A tryptophan, with its broad indole ring, stands out in the largely helical binding site of the target, a TipAS antibiotic-recognition domain-containing protein from Eubacteriales. The site also holds other aromatic residues, several methionines and side chains of both charges.

Target sequence: MQAAHLEKRAERYLKLSRLAKETLSNLEGGNQMDKKDLFEGFDYEKMMEEQKQYEAEVKERWGNTEAYKESMTKTSKYTREDWERINEIQMKNLKDLCDLYRAKVSHDDPRVQEVVDSSRKFISDNFYECSLEALSGLGRMYVADNRFAAYYEKFAPGLASYYNNAIQYYCINKATP

Starting minibinder, 65 residues: MSDSDSDDRRIRLRFGNREFNLFLAALADLYKRLEKSDDEEEREKIEAEIRIAEELMIDFLESVF

Predicted complex (target, then binder):
């Protein structure tokens, strides 16, 4: 392995270590995270390895679904830069939701509803067409299992329930003529 | 992968993973089918597959984030 290659890897590990320390400080101090710093920690090679780890199980169980076919068609063309952009969008949607929640904005407020709409479009644009029924089910999942809820609760206590309420309101209003 | 408190921060950094979104796609399809089904036996089979997808998604999150 060439010295320049080792130095590049060492620099990446130092960035990941610094990001982890900043993330911990933000949780303890309540600071908002800079989304640029978050994307500097993205490990494309590890993501590709993980995709292979689950690829066979997912194909065996759900390979016949339209969502699987659509997602594979889209993602097969994605570059490292595409995945970095996708992660940036996902984190922005989560940050916007958290900001509105911490500002005590009601889940039915147009600004919150726009975040839900953006999250649905994010899935549809990048992976598979996200129906209202699917989105409603995902919202219910976030509050039905404490393990899923725990991920949202790390960002703000009550966030999972808030997001689910926003999703259900969105789905009802989009379905009502 | 680790299940410590420090691992929780890494989860938010990896939401764009293809396999995670394929698990979401599977759940989306299963929830759609469940909402349209009136047959009790069919509903039970769909619910069982939802549990499998949820466990795989949780396993993925715990192993890679």
């Amino acid at each position: 392995m060439q010295a320049a290659h080792l130095e590049k890897r060492a620099e990446r590990y130092l960035k990941l270590s610094r990001l982890a320390k900043e993330t911990l400080s933000n949780l303890e101090g309540g600071n908002q995270m800079d989304k640029k710093d978050l994307f500097e920690g993205f490990d494309y090679e590890k993501m590709m390895e993980e995709q292979k780890q689950y690829e066979a199980e997912v194909k065996e169980r759900w390979g016949n679904t339209e969502a699987y076919k659509e997602s594979m068609t889209k993602t097969s063309k994605y570059t490292r830069e595409d995945w970095e952009r996708i992660n940036e969008i996902q984190m922005k949607n989560l940050k916007d939701l958290c900001d509105l929640y911490r500002a005590k904005v009601s889940h039915d407020d147009p600004r919150v509803q726009e975040v839900v709409d953006s999250s649905r479009k994010f899935i549809s644009d990048n992976f598979y067409e996200c129906s209202l029924e699917a989105l409603s089910g995902l919202g219910r999942m976030y509050v039905a299992d404490n393990r899923f809820a725990a991920y949202y609760e790390k960002f703000a206590p009550g966030l999972a329930s808030y997001y689910n309420n926003a999703i259900q309101y969105y789905c009802i209003n989009k379905a009502t003529p | 992968m680790s299940d410590s408190d420090s691992d929780d921060r890494r989860i938010r950094l990896r939401f764009g993973n293809r396999e995670f979104n394929l698990f979401l796609a599977a759940l989306a399809d299963l929830y759609k089918r469940l909402e349209k089904s009136d047959d009790e036996e069919e509903r039970e089979k769909i619910e069982a597959e939802i549990r499998i997808a949820e466990e795989l998604m949780i396993d993925f999150l715990e192993s890679v984030f």

All structures and binding outcomes here are computed predictions, and none has been measured.

## Design 1: positions 53 and 54

Lysine in place of Ala53 and leucine in place of Glu54, both on the binder's second helix, are together computed to be unfavorable. Neither this design nor the starting one can be placed reliably on the target, so contacts cannot explain the difference. The starting sequence remains the working design.

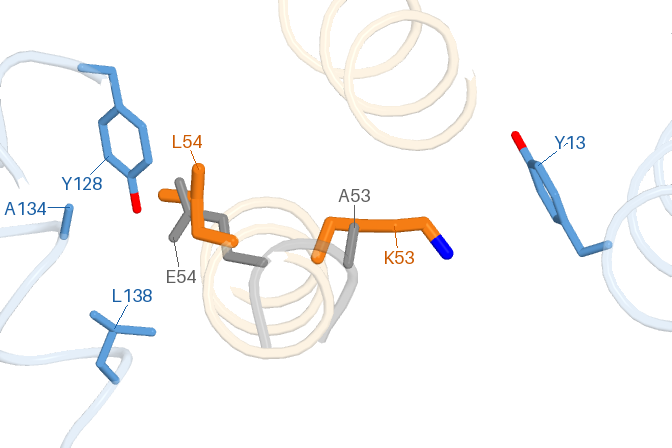
Lysine in place of Ala53 and leucine in place of Glu54, with the old binder overlaid on the new pose, old side chains gray, new ones orange, and target Tyr13, Tyr128, Ala134 and Leu138 blue. Here and below, any dashes link polar atoms that lie close in one sampled model; the text counts only contacts that most of the models share.

## Design 2: position 28

Serine in place of Ala28, on the first helix, is computed to be favorable. The binder, previously of uncertain placement, now takes a defined pose in which Ser28 rests against target Tyr128 and hydrogen-bonds to it. Serine adds a hydroxyl with little extra bulk, which plausibly helps locate the helix beside the tyrosine. The mutation enters the working design.

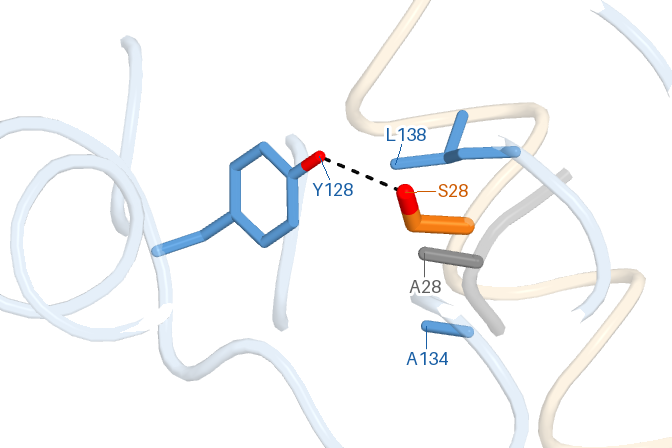
Serine in place of Ala28, with target Tyr128, Ala134 and Leu138.

## Design 3: positions 19 and 65

With lysine in place of Glu19 and histidine in place of Phe65, the result is computed to be strongly unfavorable. In the working design, Glu19 on the first helix hydrogen-bonds to target Gln51 and lies against target Glu55, while the terminal Phe65 has no lasting contact.

Lysine might seem a better neighbor for Glu55, yet the mutated binder no longer has a reliable pose. Loss of the Gln51 bond may contribute, as may an effect of His65 on the binder itself. Neither mutation is kept.

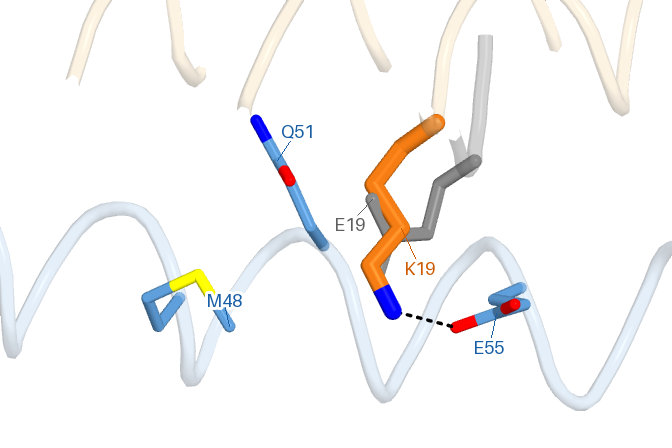
Lysine in place of Glu19, with target Met48, Gln51 and Glu55.

## Design 4: positions 32 and 53

Glutamate in place of Lys32, paired with leucine in place of Ala53, is computed to be favorable. On the first helix, Lys32 only grazes target Ser131 and Glu133, whereas Glu32 hydrogen-bonds to Ser131 and contacts Glu133 despite their shared charge. On the second helix, Ala53 touches target Trp62, and the larger leucine reaches Val58 as well, a natural fit for this nonpolar surface.

The pose shifts, bringing binder Phe23 against target Glu55 and breaking the salt bridge from binder Arg18 to that glutamate. The gain cannot be assigned to either mutation, and both are carried forward.

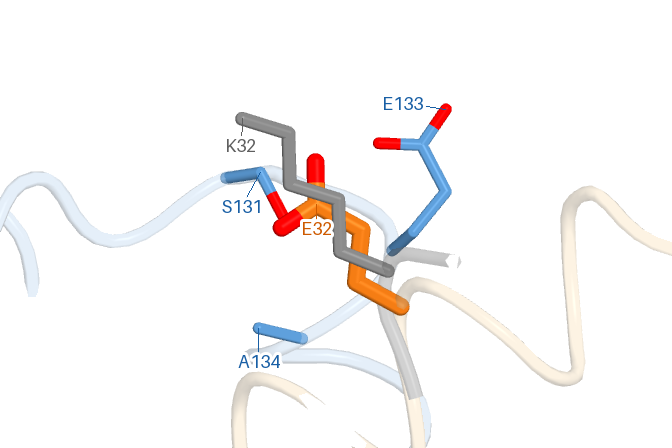
Glutamate in place of Lys32, with target Ser131, Glu133 and Ala134.

## Design 5: position 10

Phenylalanine in place of Arg10, early in the first helix, is computed to be unfavorable. The arginine has no persistent target partner, while the new ring lies against target Arg80. Binder Arg18 regains its salt bridge to target Glu55 but loses its hydrogen bond to the Met72 backbone. Binder Ile11 and Gly16 also lose contacts with target Tyr151 and Asn87, respectively. These losses may outweigh the added packing, and Arg10 stays.

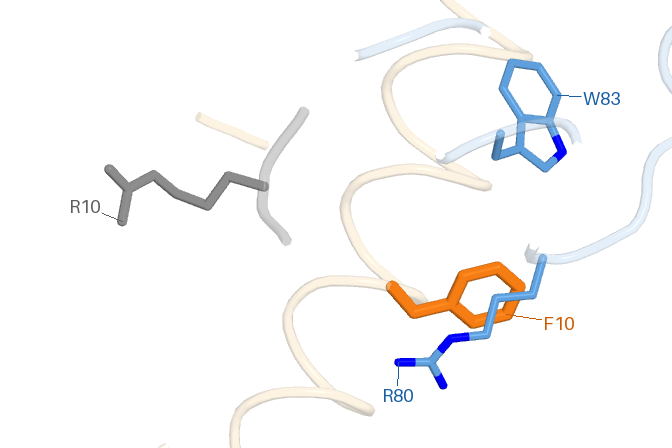
Phenylalanine in place of Arg10, with target Arg80 and Trp83 and the old binder overlaid on the new pose.

## Design 6: positions 11 and 16

Two first-helix mutations, glutamate in place of Ile11 and leucine in place of Gly16, are computed to be unfavorable as a pair. Ile11 sits against target Met91, Tyr151 and Phe155, a hydrophobic group that the charged glutamate fails to engage. Leu16 reaches target Gln51, but the backbone hydrogen bond from Gly16 to target Asn87 disappears. Either change could account for the setback, and the working design is unchanged.

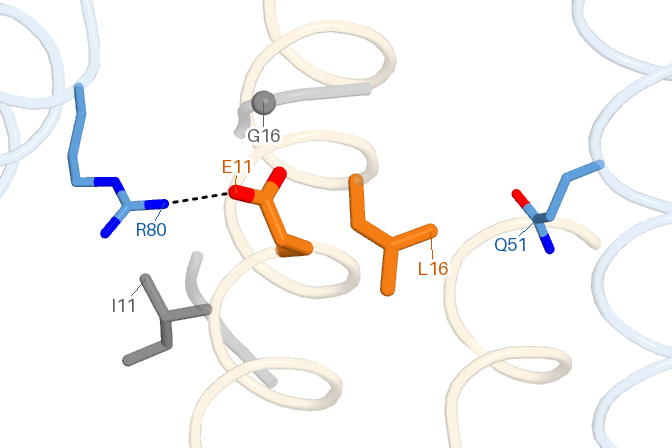
Glutamate in place of Ile11 and leucine in place of Gly16, with target Gln51 and Arg80 and the old binder overlaid on the new pose.

## Design 7: positions 12 and 15

The combination of tyrosine in place of Arg12 and glutamine in place of Phe15 is computed to be favorable. Beforehand, Arg12 contacts target Asn87 and Met91, and Phe15 contacts Gln90 and Tyr151. Afterward the pose shifts, and this stretch of the first helix changes partners. Tyr12 lies against target Tyr44, Met47, Met48 and Gln51, while Gln15 touches Met48 and hydrogen-bonds to Gln51. Binder Arg14 also meets target Trp83.

An aromatic ring suits flexible methionines, and glutamine amides can pair with each other. Together these features may more than repay the contacts given up at Asn87 and Tyr151. Both mutations join the working design.

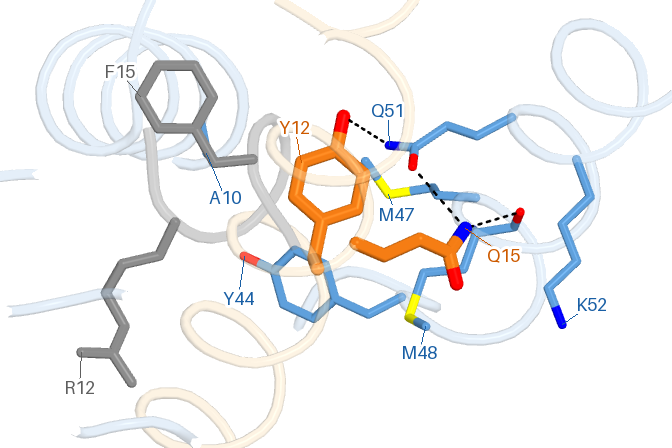
Tyrosine in place of Arg12 and glutamine in place of Phe15, with target residues including Tyr44, Met47, Met48 and Gln51 and the old binder overlaid on the new pose.

## Design 8: position 10

In the shifted pose, phenylalanine in place of Arg10 is computed to be unfavorable. Arg10 now lies near the like-charged target Arg80. The mutation replaces that pairing with ring packing, and binder Asp7 gains a salt bridge to Arg80.

Farther away, however, binder Glu19, Phe23 and Leu53 lose their packing against target Gln51, Glu55 and Val58, respectively. The local improvement appears to come at the expense of the central interface, and the mutation is dropped.

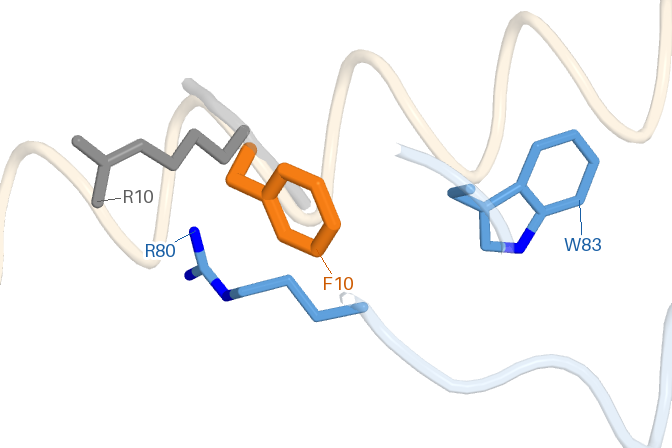
Phenylalanine in place of Arg10, with target Arg80 and Trp83.

## Design 9: positions 8 and 58

Lysine in place of Asp8 and alanine in place of Ile58 give a result computed to be favorable. Both positions keep their partners: target Tyr44 for residue 8 on the first helix, and target Arg147 and Phe148 for residue 58 on the second.

Binder Arg10 is no longer close to target Arg80, which may ease repulsion, but binder Tyr31 leaves target Met141 and binder Glu35 loses a salt bridge to target Arg140. The contacts do not clearly explain the gain. Both mutations are retained.

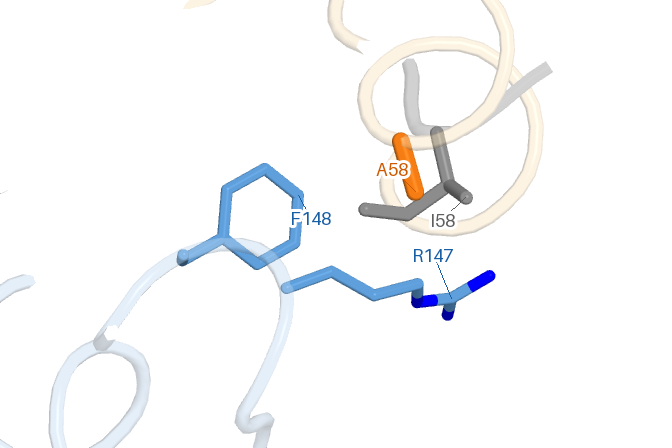
Alanine in place of Ile58, with target Arg147 and Phe148.

## Design 10: positions 10 and 55

Phenylalanine in place of Arg10, combined with serine in place of Glu55, is computed to be unfavorable. Phe10 meets target Arg80, where the arginine has no stable contact. On the second helix, binder Glu55 forms a salt bridge with target Arg147 that the short, neutral serine cannot make.

Binder Asp59 takes over that bridge, but binder Arg14 parts from target Arg80, and binder Leu27 from target Leu138. Because Phe10 alone is a setback in earlier designs, the serine's own effect is uncertain. Neither mutation is adopted.

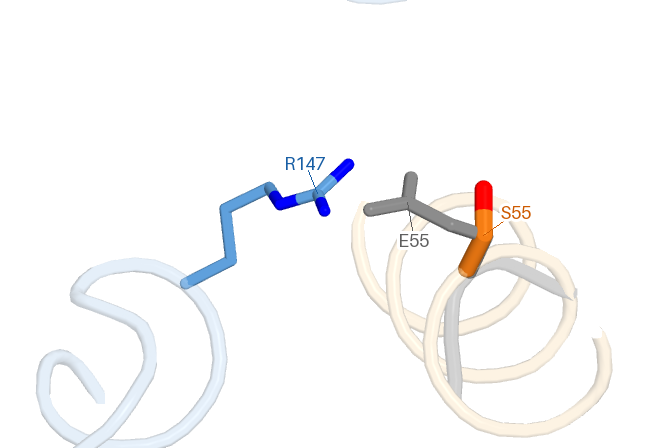
Serine in place of binder Glu55, with target Arg147 and the old binder overlaid on the new pose.

## Design 11: position 21

Histidine in place of Asn21, midway along the first helix, is computed to be roughly neutral. The asparagine touches target Phe127, and the imidazole ring extends to Trp83 as well. Binder Glu35 recovers its salt bridge to target Arg140, while binder Leu27 loses contact with target Leu138. Gains and losses may cancel, and the working design keeps Asn21.

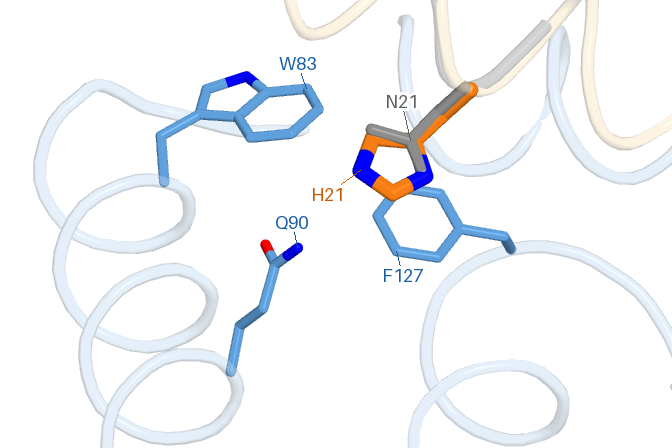
Histidine in place of Asn21, with target Trp83, Gln90 and Phe127.

## Design 12: position 31

With phenylalanine in place of Tyr31, predicted binding is essentially unchanged. Either ring, projecting from the first helix, covers target Gly137 and Leu138. Phenylalanine also reaches target Met141, although binder Leu27 leaves Leu138. The tyrosine hydroxyl thus seems to matter little on this nonpolar patch. Tyr31 remains.

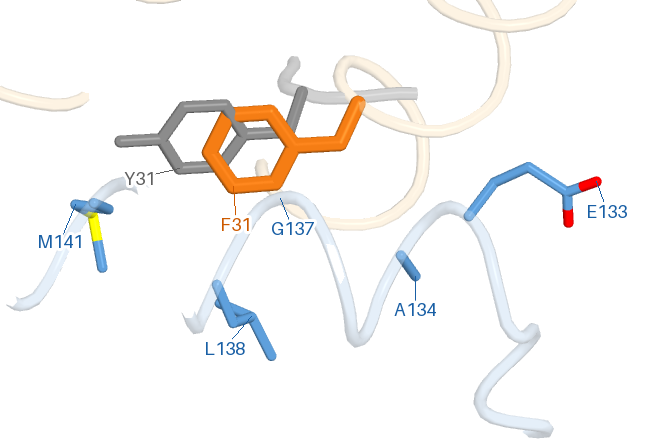
Phenylalanine in place of Tyr31, with target residues including Gly137, Leu138 and Met141.

## Design 13: positions 10 and 17

A design with phenylalanine in place of Arg10 and isoleucine in place of Asn17 is computed to be unfavorable. Unlike the unengaged arginine, Phe10 rests on target Arg80 and Trp83. Residue 17, also on the first helix, only brushes Trp83 in either form. As in design 8, binder Glu19 and Phe23 lose packing against target Gln51 and Glu55. The resemblance points to Phe10 without excluding a role for Ile17, and both are discarded.

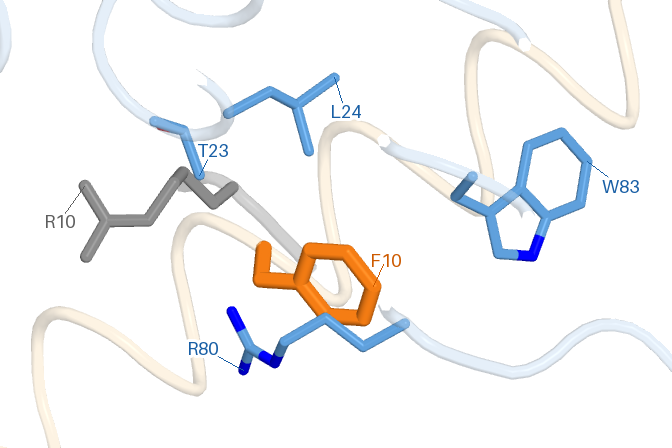
Phenylalanine in place of Arg10, with target Thr23, Leu24, Arg80 and Trp83 and the old binder overlaid on the new pose.

## Design 14: positions 25 and 57

Glycine in place of Ala25 and phenylalanine in place of Met57 are jointly computed to be strongly unfavorable. On the first helix, Ala25 fits against target Ala67 and Tyr128. Glycine, which lacks the methyl group and tends to destabilize helices, scarcely reaches them.

On the second helix, Met57 contacts target Phe148, and phenylalanine adds Met141. Meanwhile, binder Arg14, Phe23 and Leu27 each lose packing against the target. This design alone cannot separate the two mutations, and neither is kept.

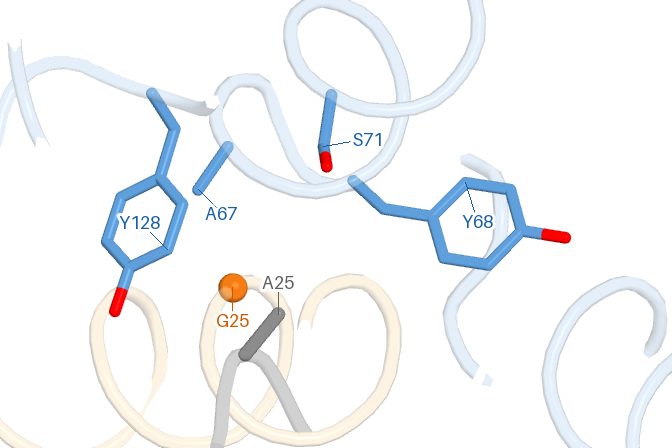
Glycine in place of Ala25, with target Ala67, Tyr68, Ser71 and Tyr128.

## Design 15: position 57

On its own, phenylalanine in place of Met57 is computed to be strongly unfavorable. The ring again adds target Met141 to the Phe148 contact, but the pose shifts. Binder Tyr12 and Phe23 lose packing against target Gln51 and Glu55, and binder Arg18 loses its hydrogen bond to target Thr75.

A rigid ring probably cannot occupy the space of the flexible methionine without displacing the binder. This mutation could therefore account for design 14, leaving the effect of Gly25 unresolved. The working design keeps Met57.

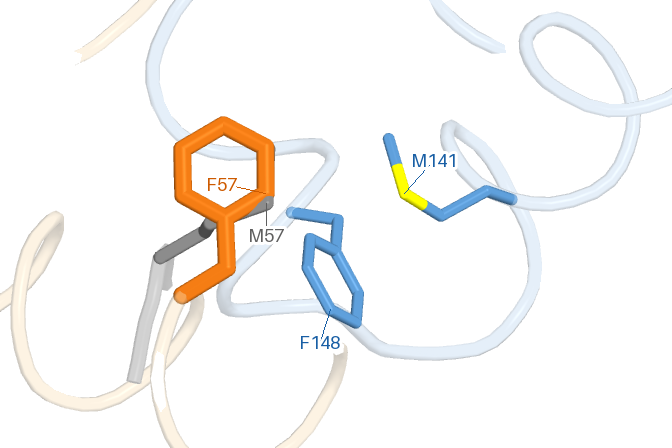
Phenylalanine in place of Met57, with target Met141 and Phe148.

## The final design

Design 9 is the best overall and is predicted to bind far more favorably than the start. It carries Lys8, Tyr12, Gln15, Ser28, Glu32, Leu53 and Ala58.

Final sequence: MSDSDSDKRRIYLRQGNREFNLFLAALSDLYERLEKSDDEEEREKIEAEIRILEELMADFLESVF

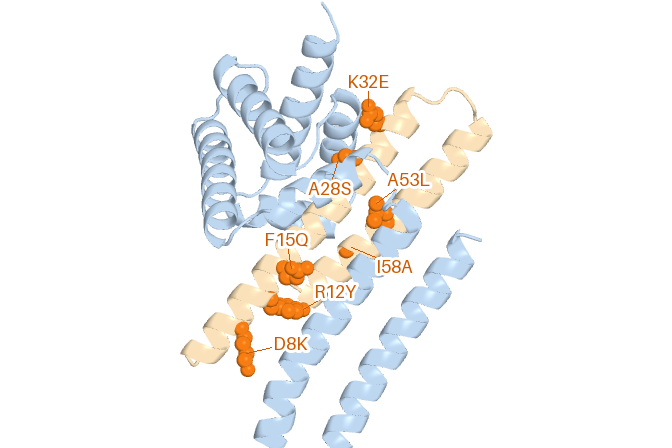
The whole final complex, with the target pale blue, the binder pale orange and the side chains that differ from the start as orange spheres.

## What the predictions favor

The predictions favor a long first helix that engages several target patches at once. Tyrosine at 12 and glutamine at 15, supported as a pair, suit the surface around target Met48 and Gln51. In the middle, binder Arg18 bonds to target Glu55 and Thr75, while the hydrophobic Leu22 and Phe23 lie against target Tyr68 and Tyr54, respectively. A small hydroxyl side chain at 28, facing target Tyr128, is the only gain traced to a single mutation. Position 21 accepts asparagine or histidine, and position 31 tyrosine or phenylalanine.

On the second helix, the favored arrangement has leucine at 53 against target Val58 and Trp62, although its benefit is seen only alongside Glu32. It also has a flexible methionine at 57 against target Phe148, room for alanine at 58, and an acidic residue facing target Arg147.

The predictions argue against phenylalanine at 10 and especially at 57, where added local contact accompanies losses elsewhere. More tentatively, since they occur only alongside other mutations, lysine at 19, glutamate at 11 and leucine at 16 are also best avoided.